A binder for this site on a bacterial protein of the polyketide cyclase / dehydrase and lipid transport family faces two kinds of chemistry at once. Phenylalanines, prolines and aliphatic side chains offer a greasy surface, while nearby acidic groups need water or a polar partner.

Target sequence: MSCYNSVIVPAAIDDVWNEIRNFHRLDWGRPFITSVKAVGGLPGDCVGAKRVLNGAFEETLLDLDDANYSMQYSIDDGPEPVSQSSVSNYLGQIQLLPVTSDNTTFAQWMSEYTADDPQLVADFCNPIYAALLEALRDHFTAA

Starting design, an 88-residue minibinder: MSEEKEELLKEILKLIKIAKSALKFFRKMYKDVKSGEDTSDSTLEAVLEMMIRFKSRIKKRLREKIEELGDTDDDDDDEEEEEEERRR

Computed backbone of the complex, before any changes:
Amino acid sequence: MSCYNSVIVPAAIDDVWNEIRNFHRLDWGRPFITSVKAVGGLPGDCVGAKRVLNGAFEETLLDLDDANYSMQYSIDDGPEPVSQSSVSNYLGQIQLLPVTSDNTTFAQWMSEYTADDPQLVADFCNPIYAALLEALRDHFTAA
Amino acid sequence: MSEEKEELLKEILKLIKIAKSALKFFRKMYKDVKSGEDTSDSTLEAVLEMMIRFKSRIKKRLREKIEELGDTDDDDDDEEEEEEERRR
């Protein structure tokens, strides 16, 4: 089962990537990301870096590909329905692609997981991913 | 307790757990916005839109569960309700 959300960000891909590539910095995700706690001592551009979002979502950076603008992470535990008892192998990925015609960025947020109730997980997560991608777009839009 | 009743109770419990998770998430969002760091109209609209999306998905799930229960009891003779509740 999976989630998929996408947005066009009105900025060049390197500018968007530099904003999101630090696993411990989600200022662009406000107001939906209310806190980011780095745990384990690794920097946010180091595979194995761990974070806790909003005091609830425990995540680990699994891959950071600066050449291809891709970040992959796991949700190791979280609130229902994404607790470690309700899902397994929850993998998330943010992928950026350039839109060359107007020098903007196609941003997509994907996830894959195994769960006892896969649709419930998707119904919980998709609104959050959609909101976060819109926050990323708005971060680059003139106030 | 019938099998249908046990399945309904399981669904209600799942929704209670999800509501608790969503409430905690929304309360943290409210506190951050209320702190005065960003109370723009666009920020408030974004928060409301996320809540609306969540509500819409939960509403769809509830309607699908109600249809599943109705399908076991009374699916062939309920054209008016089916016409109203048709979901793609």

All structures and outcomes here are computed, with each effect judged by comparing modelled interfaces, and nothing is measured. Edits are always to the binder, which meets the target with two helices. Each mutant is built on the incumbent, the best design so far, and compared with it.

## Mutant 1

What does Ala22Leu + Arg53Tyr do? Ala22, in helix 1, grazes target Phe124. Arg53, in helix 2, lies against target Pro127 and Ala130 and forms a salt bridge with Glu134.

Prediction: The mutant comes out behind, with no reliable placement on the target. Tyrosine cannot keep the salt bridge, and leucine may crowd a tight spot.

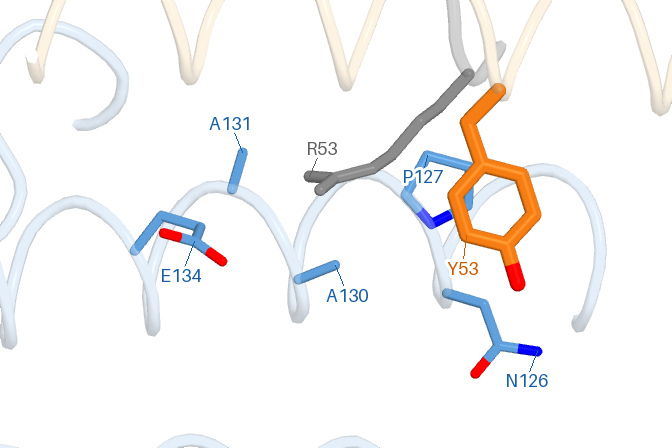
Arg53Tyr near target Pro127, Ala130 and Glu134, with the old side chain gray, the new one orange and target residues blue. Here and below, any dashes link polar atoms that lie close in one sampled model; the text follows the consensus of the predictions, so the two can differ.

## Mutant 2

How does Lys14Gln + Arg53Leu fare? Lys14, in helix 1, pairs with target Asp117 and touches Leu120, while Arg53 pairs with target Glu134.

Prediction: These edits are expected to reduce affinity, and the binder's position is uncertain. Each removes a positive charge facing an acid, a plausible cost.

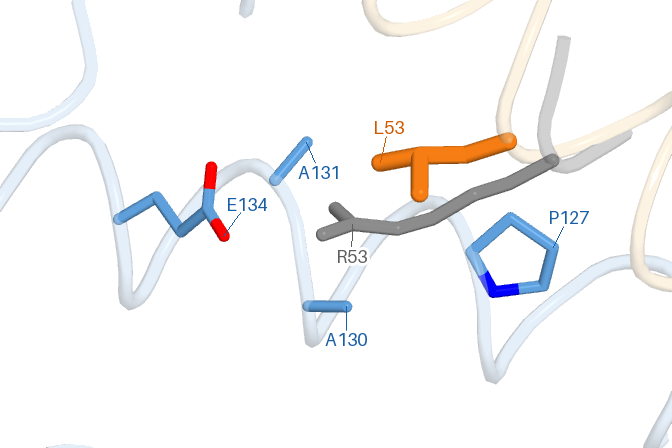
Arg53Leu beside target Pro127, Ala131 and Glu134.

## Mutant 3

What follows from Lys28Glu + Arg61Phe? Lys28, in helix 1, touches target Thr34 and Asn54, hydrogen bonding to the latter's backbone. Arg61, in helix 2, bridges to target Asp117 and contacts Leu120.

Prediction: Binding is predicted to suffer greatly, and no dependable complex emerges. Glutamate cannot donate lysine's hydrogen bond, and phenylalanine offers Asp117 no countercharge.

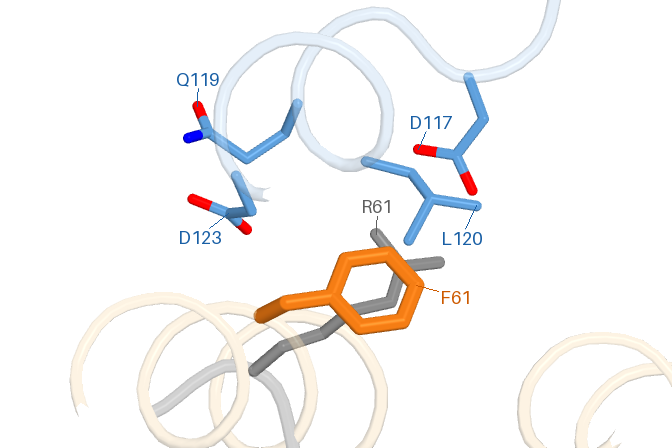
Arg61Phe, laid onto the earlier pose, near target Asp117 and Leu120.

## Mutant 4

What about Lys28Gln + Phe54Glu? Lys28 reaches target Thr34 and Asn54, and Phe54, in helix 2, rests against target Phe124.

Prediction: The mutant falls far behind and finds no settled orientation. A carboxylate is probably a poor partner for the target's ring, though the Lys28 edit may contribute.

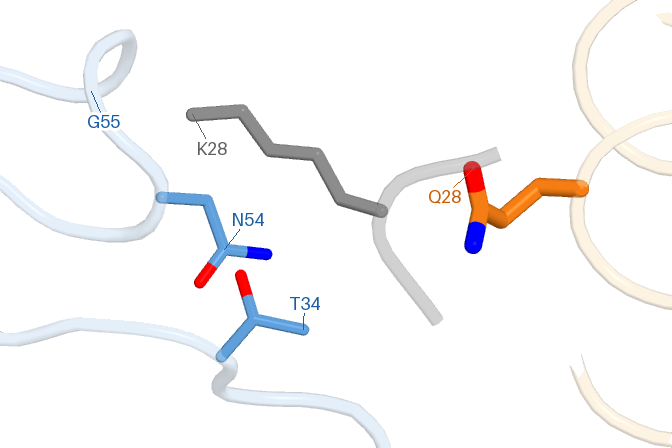
Lys28Gln, laid onto the earlier pose, near target Thr34 and Asn54.

## Mutant 5

Where does Ala22Glu + Val47Ala lead? Ala22 just brushes target Phe124, and Val47, in helix 2, covers target Pro31.

Prediction: Affinity is expected to drop sharply, with the docking unresolved. Likely costs are a charge beside a nonpolar surface and less cover for the proline.

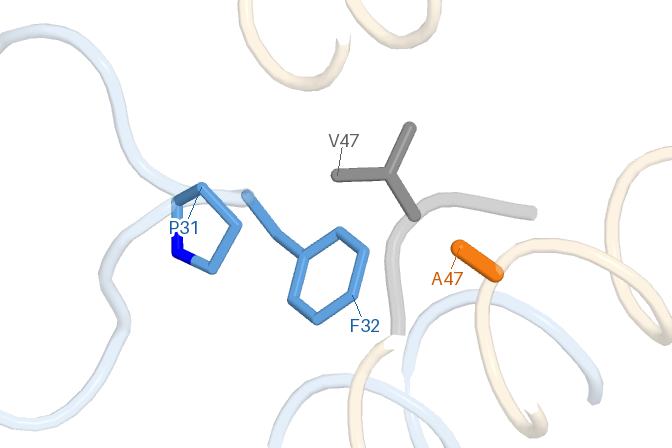
Val47Ala beside target Pro31 and Phe32.

## Mutant 6

How does Phe25His + Asp32Leu compare? In helix 1, Phe25 nestles against target Phe32 and Ile128, while Asp32 pairs with target Arg30 and touches Thr34.

Prediction: The edits are predicted to impair binding severely, leaving no trustworthy pose. Histidine may be too polar for this greasy patch, and leucine forfeits a salt bridge.

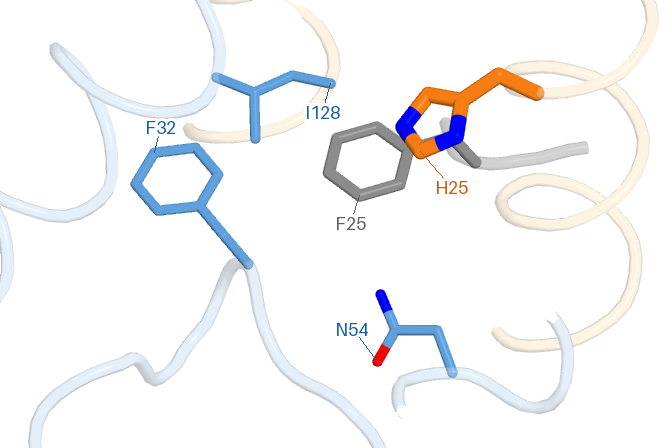
Phe25His near target Phe32, Asn54 and Ile128.

## Mutant 7

What happens with Lys28Val + Arg57Tyr? Lys28 hydrogen bonds to the backbone of target Asn54. Arg57, in helix 2, forms a salt bridge with target Asp123 and lies along Asn126 and Pro127.

Prediction: This pair comes out behind, and its placement is doubtful. Neither replacement can reproduce the old polar interaction, but which matters is unclear.

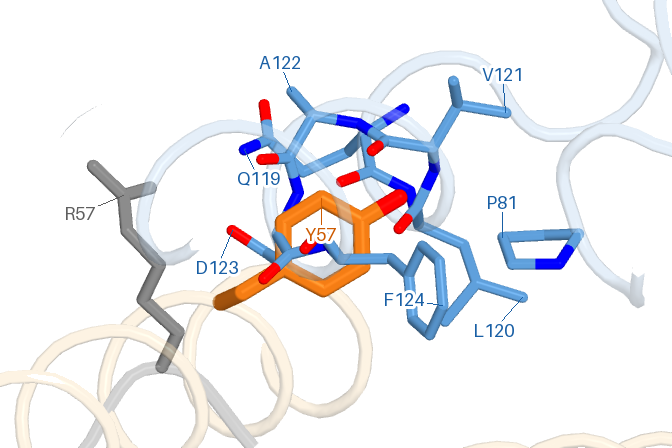
Arg57Tyr, laid onto the earlier pose, near target Leu120, Asp123 and Phe124.

## Mutant 8

What is the effect of Phe25Ile + Glu37Gln? Phe25 contacts target Phe32 and Ile128, whereas Glu37, in a loop, has no lasting partner on the target.

Prediction: A large loss of affinity is expected, with no convincing complex. Phe25Ile is the likelier cause, suggesting that a branched side chain cannot stand in for the flat ring.

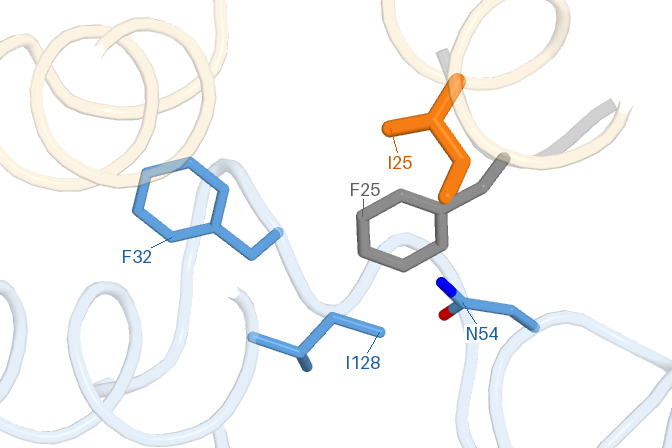
Phe25Ile, laid onto the earlier pose, near target Phe32 and Ile128.

## Mutant 9

How does Phe54Tyr + Arg61His turn out? Phe54 leans on target Phe124, and Arg61 pairs with target Asp117.

Prediction: The mutant lands far behind, without a credible pose. Tyrosine may bury a hydroxyl unfavorably, and histidine, shorter and mostly neutral, is a poor substitute in a salt bridge.

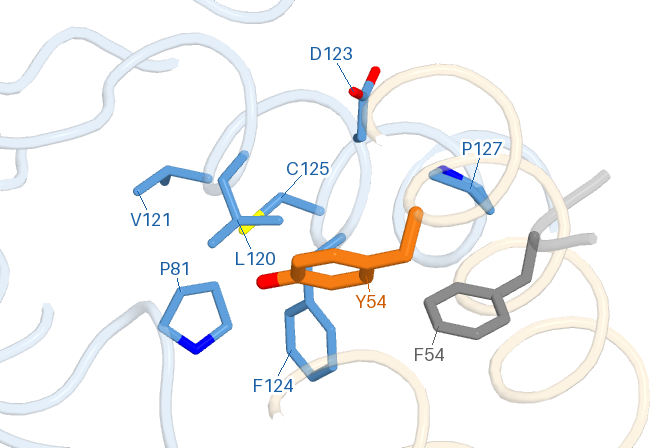
Phe54Tyr, laid onto the earlier pose, near target Pro81, Leu120 and Phe124.

## Mutant 10

What comes of Lys14Ile + Asp32Asn? Lys14 forms a salt bridge with target Asp117, and Asp32 forms one with target Arg30.

Prediction: Predicted binding is heavily impaired, and the binder cannot be placed with confidence. Removing charge pairs at both ends of the interface may be responsible.

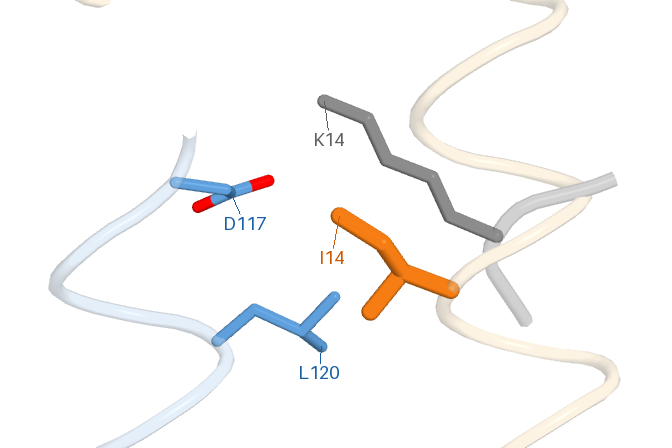
Lys14Ile, laid onto the earlier pose, near target Asp117 and Leu120.

## Mutant 11

What does Lys17Tyr + Val47Thr bring? Lys17, in helix 1, lies against target Glu80, and Val47 against target Pro31.

Prediction: The pair is expected to reduce affinity greatly, and the arrangement is uncertain. Tyrosine removes a positive charge near an acid, while threonine keeps valine's shape but adds polarity at a nonpolar contact.

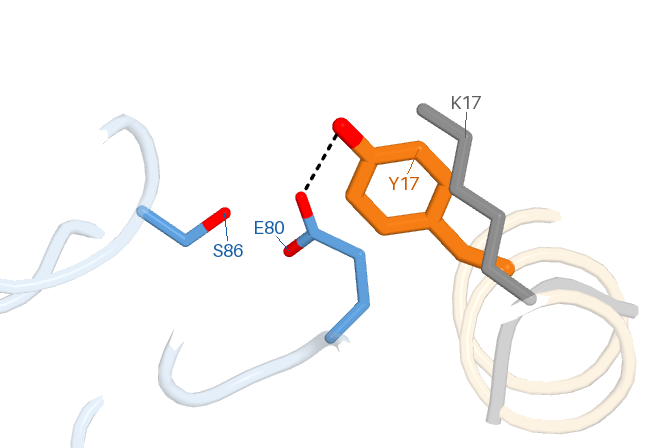
Lys17Tyr near target Glu80 and Ser86.

## Mutant 12

How does Ser21Asp + Arg57Phe perform? Ser21, in helix 1, hydrogen bonds to the backbone of target Glu80 and touches Phe124. Arg57 pairs with target Asp123.

Prediction: The mutant comes out far ahead and becomes the incumbent, carrying both edits forward. Asp21 touches target Pro79, and the binder's Phe57 spreads over target Leu120, Asp123 and Phe124. Binder Arg53 gains a hydrogen bond to the backbone of target Pro127, while the salt bridges of binder Lys14 and Asp32 disappear. Added nonpolar packing may outweigh the lost charge pairs, though neither edit is tested alone.

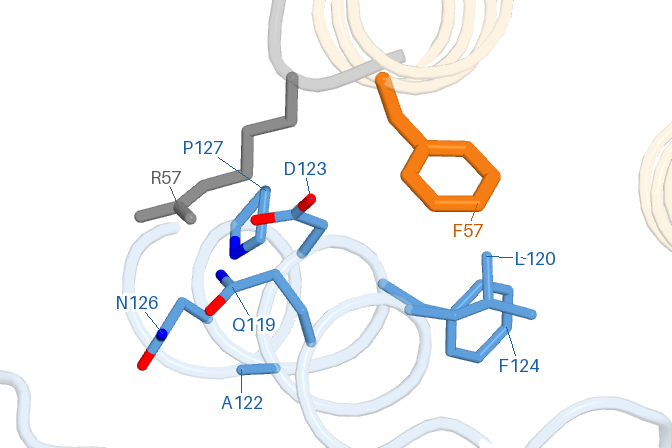
Arg57Phe beside target Leu120, Asp123 and Phe124.

## Mutant 13

What does Lys28Arg + Arg53Tyr change? Lys28 now touches only target Thr34. Arg53 hydrogen bonds to target Pro127, contacts Ala131 and bridges to Glu134.

Prediction: The edits are predicted to impair binding substantially. Arg28 still touches Thr34, but Tyr53 retains only Pro127, and binder Lys60 leaves target Asp123. The lost polar bonds of Arg53 are the likeliest explanation.

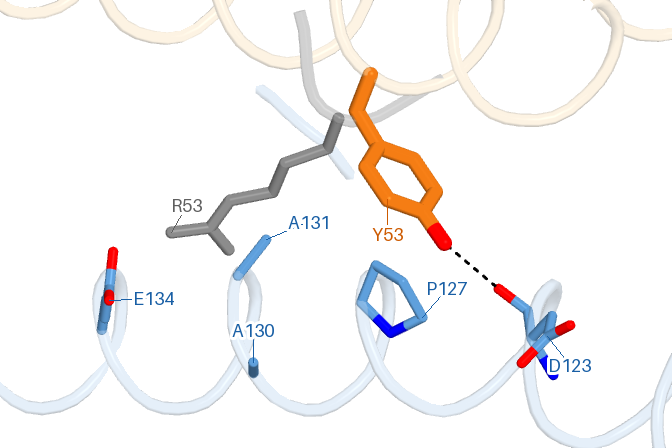
Arg53Tyr near target Pro127, Ala131 and Glu134.

## Mutant 14

Where does Arg53Gln + Phe57Leu rank? Arg53 engages target Pro127, Ala131 and Glu134, and the binder's Phe57 covers target Leu120, Asp123 and Phe124.

Prediction: It finishes behind the incumbent. Gln53 keeps only Pro127, and Leu57 no longer reaches Leu120. The missing salt bridge, the reduced packing or both could account for this.

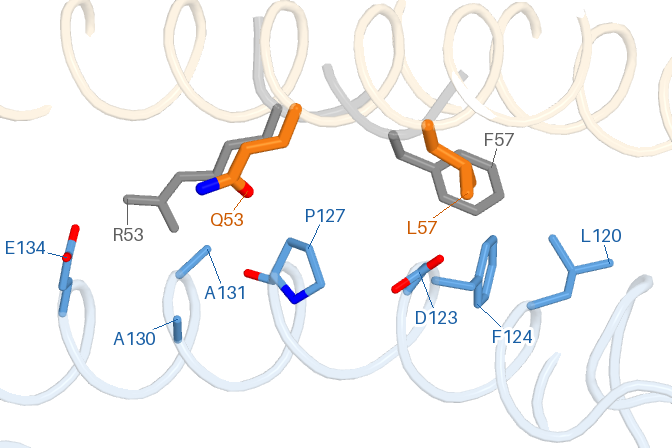
Phe57Leu and Arg53Gln near target Leu120, Phe124, Pro127 and Glu134.

## Mutant 15

What results from Leu15Asn + Phe57Tyr? Leu15, in helix 1, skims target Leu120, which the binder's Phe57 contacts along with Asp123 and Phe124.

Prediction: Expected affinity falls steeply, and no reliable pose remains. The added hydroxyl may not fit where the ring sits, and asparagine, a poor helix former, could unsettle helix 1.

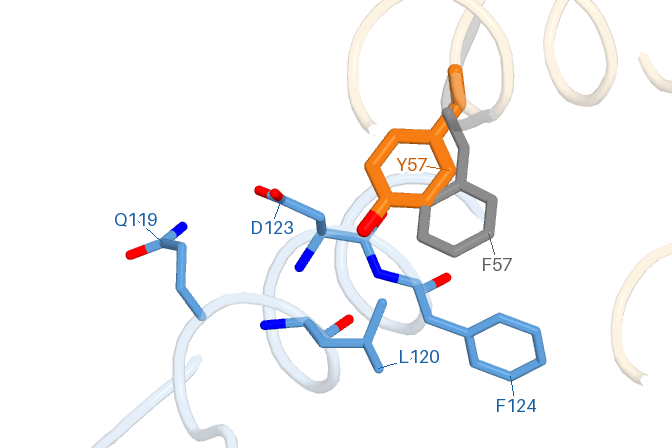
Phe57Tyr, laid onto the earlier pose, near target Leu120, Asp123 and Phe124.

## Mutant 16

How about Leu15Val + Asp38Glu? Leu15 makes marginal contact with target Leu120, and Asp38, in the loop, pairs with target Arg30.

Prediction: The mutant comes out behind. Neither new residue holds a steady target contact. Binder Lys14 regains target Asp117, but binder Ile18 loses target Phe124, and binder Phe25 trades target Phe32 for Asn54. These conservative edits seem to loosen nonpolar packing elsewhere.

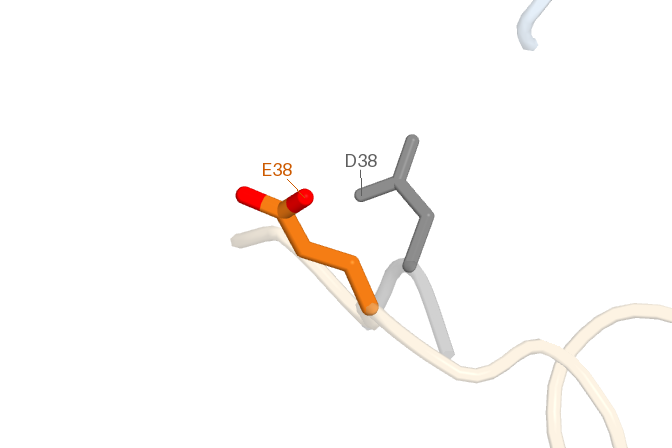
Asp38Glu, with the old binder laid onto the new pose and no target residue close enough to draw.

## Mutant 17

What happens with Met29Trp + Phe57Lys? Met29, in helix 1, touches target Pro31 and Phe32, while the binder's Phe57 lies on target Leu120, Asp123 and Phe124.

Prediction: The pair is predicted to improve binding, and both edits pass into the new incumbent. The pose shifts. Trp29 presses against target Phe32 and Ile128 and hydrogen bonds to the Phe32 backbone, while Lys57 touches only Asp123. Binder Lys14 gains a salt bridge with target Asp116, although Asp21 now sits near the like charge of target Glu80. The indole's broad face and NH donor plausibly suit this patch, but the two effects cannot be separated.

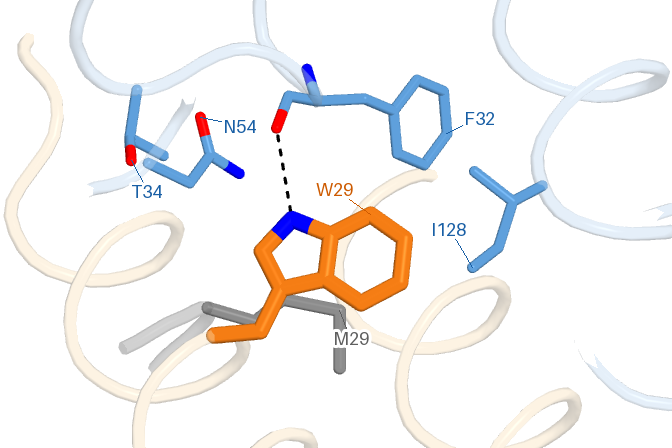
Met29Trp, with the old binder laid onto the new pose, near target Phe32 and Ile128.

## Mutant 18

How does Phe25Met + Met50Leu fare? Phe25 now contacts target Ala56, Phe57, Pro79 and Phe124. Met50, in helix 2, lies among target Phe32, Pro127 and Ile128.

Prediction: The mutant ends up far behind, with no dependable placement. Both replacements are hydrophobic, so shape probably matters: methionine lacks the ring, and leucine branches where the old chain was slender.

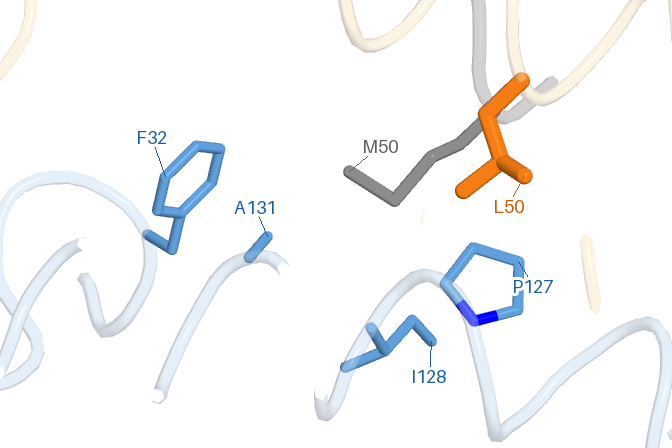
Met50Leu, laid onto the earlier pose, near target Phe32, Pro127 and Ile128.

## What the target wants

The best design overall is mutant 17, which differs from the start by Ser21Asp + Met29Trp + Arg57Lys. It comes out far ahead of the start in the prediction, with a confidently modelled interface.

Final sequence: MSEEKEELLKEILKLIKIAKDALKFFRKWYKDVKSGEDTSDSTLEAVLEMMIRFKSKIKKRLREKIEELGDTDDDDDDEEEEEEERRR

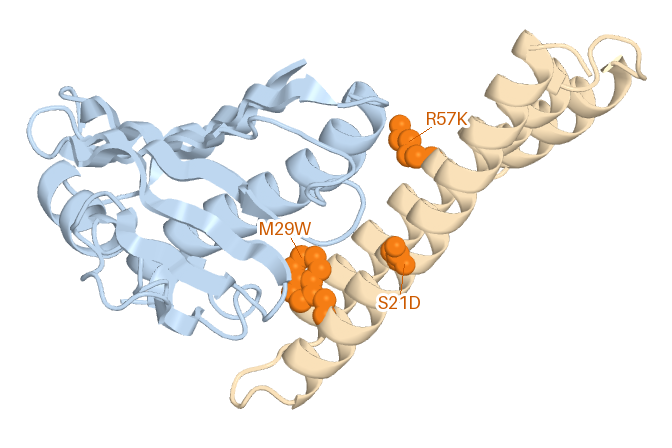
The whole final complex, with the target pale blue, the binder pale orange and side chains that differ from the start as orange spheres.

The predictions favor a closely fitted nonpolar center. Binder Phe25 and Phe54 both meet target Phe124, while Trp29, Val47 and Met50 gather around target Phe32. That suggests plain aromatic rings at binder positions 25 and 54, a large ring with a hydrogen bond donor at 29, and nonpolar chains at 47 and 50.

At the rim, they favor positive charges facing the target's acids: Lys14 with Asp116, Lys17 with Glu80 and Arg61 with Asp117. Arg53 also seems worth keeping, since every mutant replacing it falls behind, though it is not among the final contacts. Binder position 57 appears to depend on context, with phenylalanine and lysine each part of a gain and tyrosine present in two losses.

The predictions argue against adding polarity to the center, shrinking its side chains or stripping the rim of positive charge. Because every mutant carries two edits, each preference for a single position remains an inference.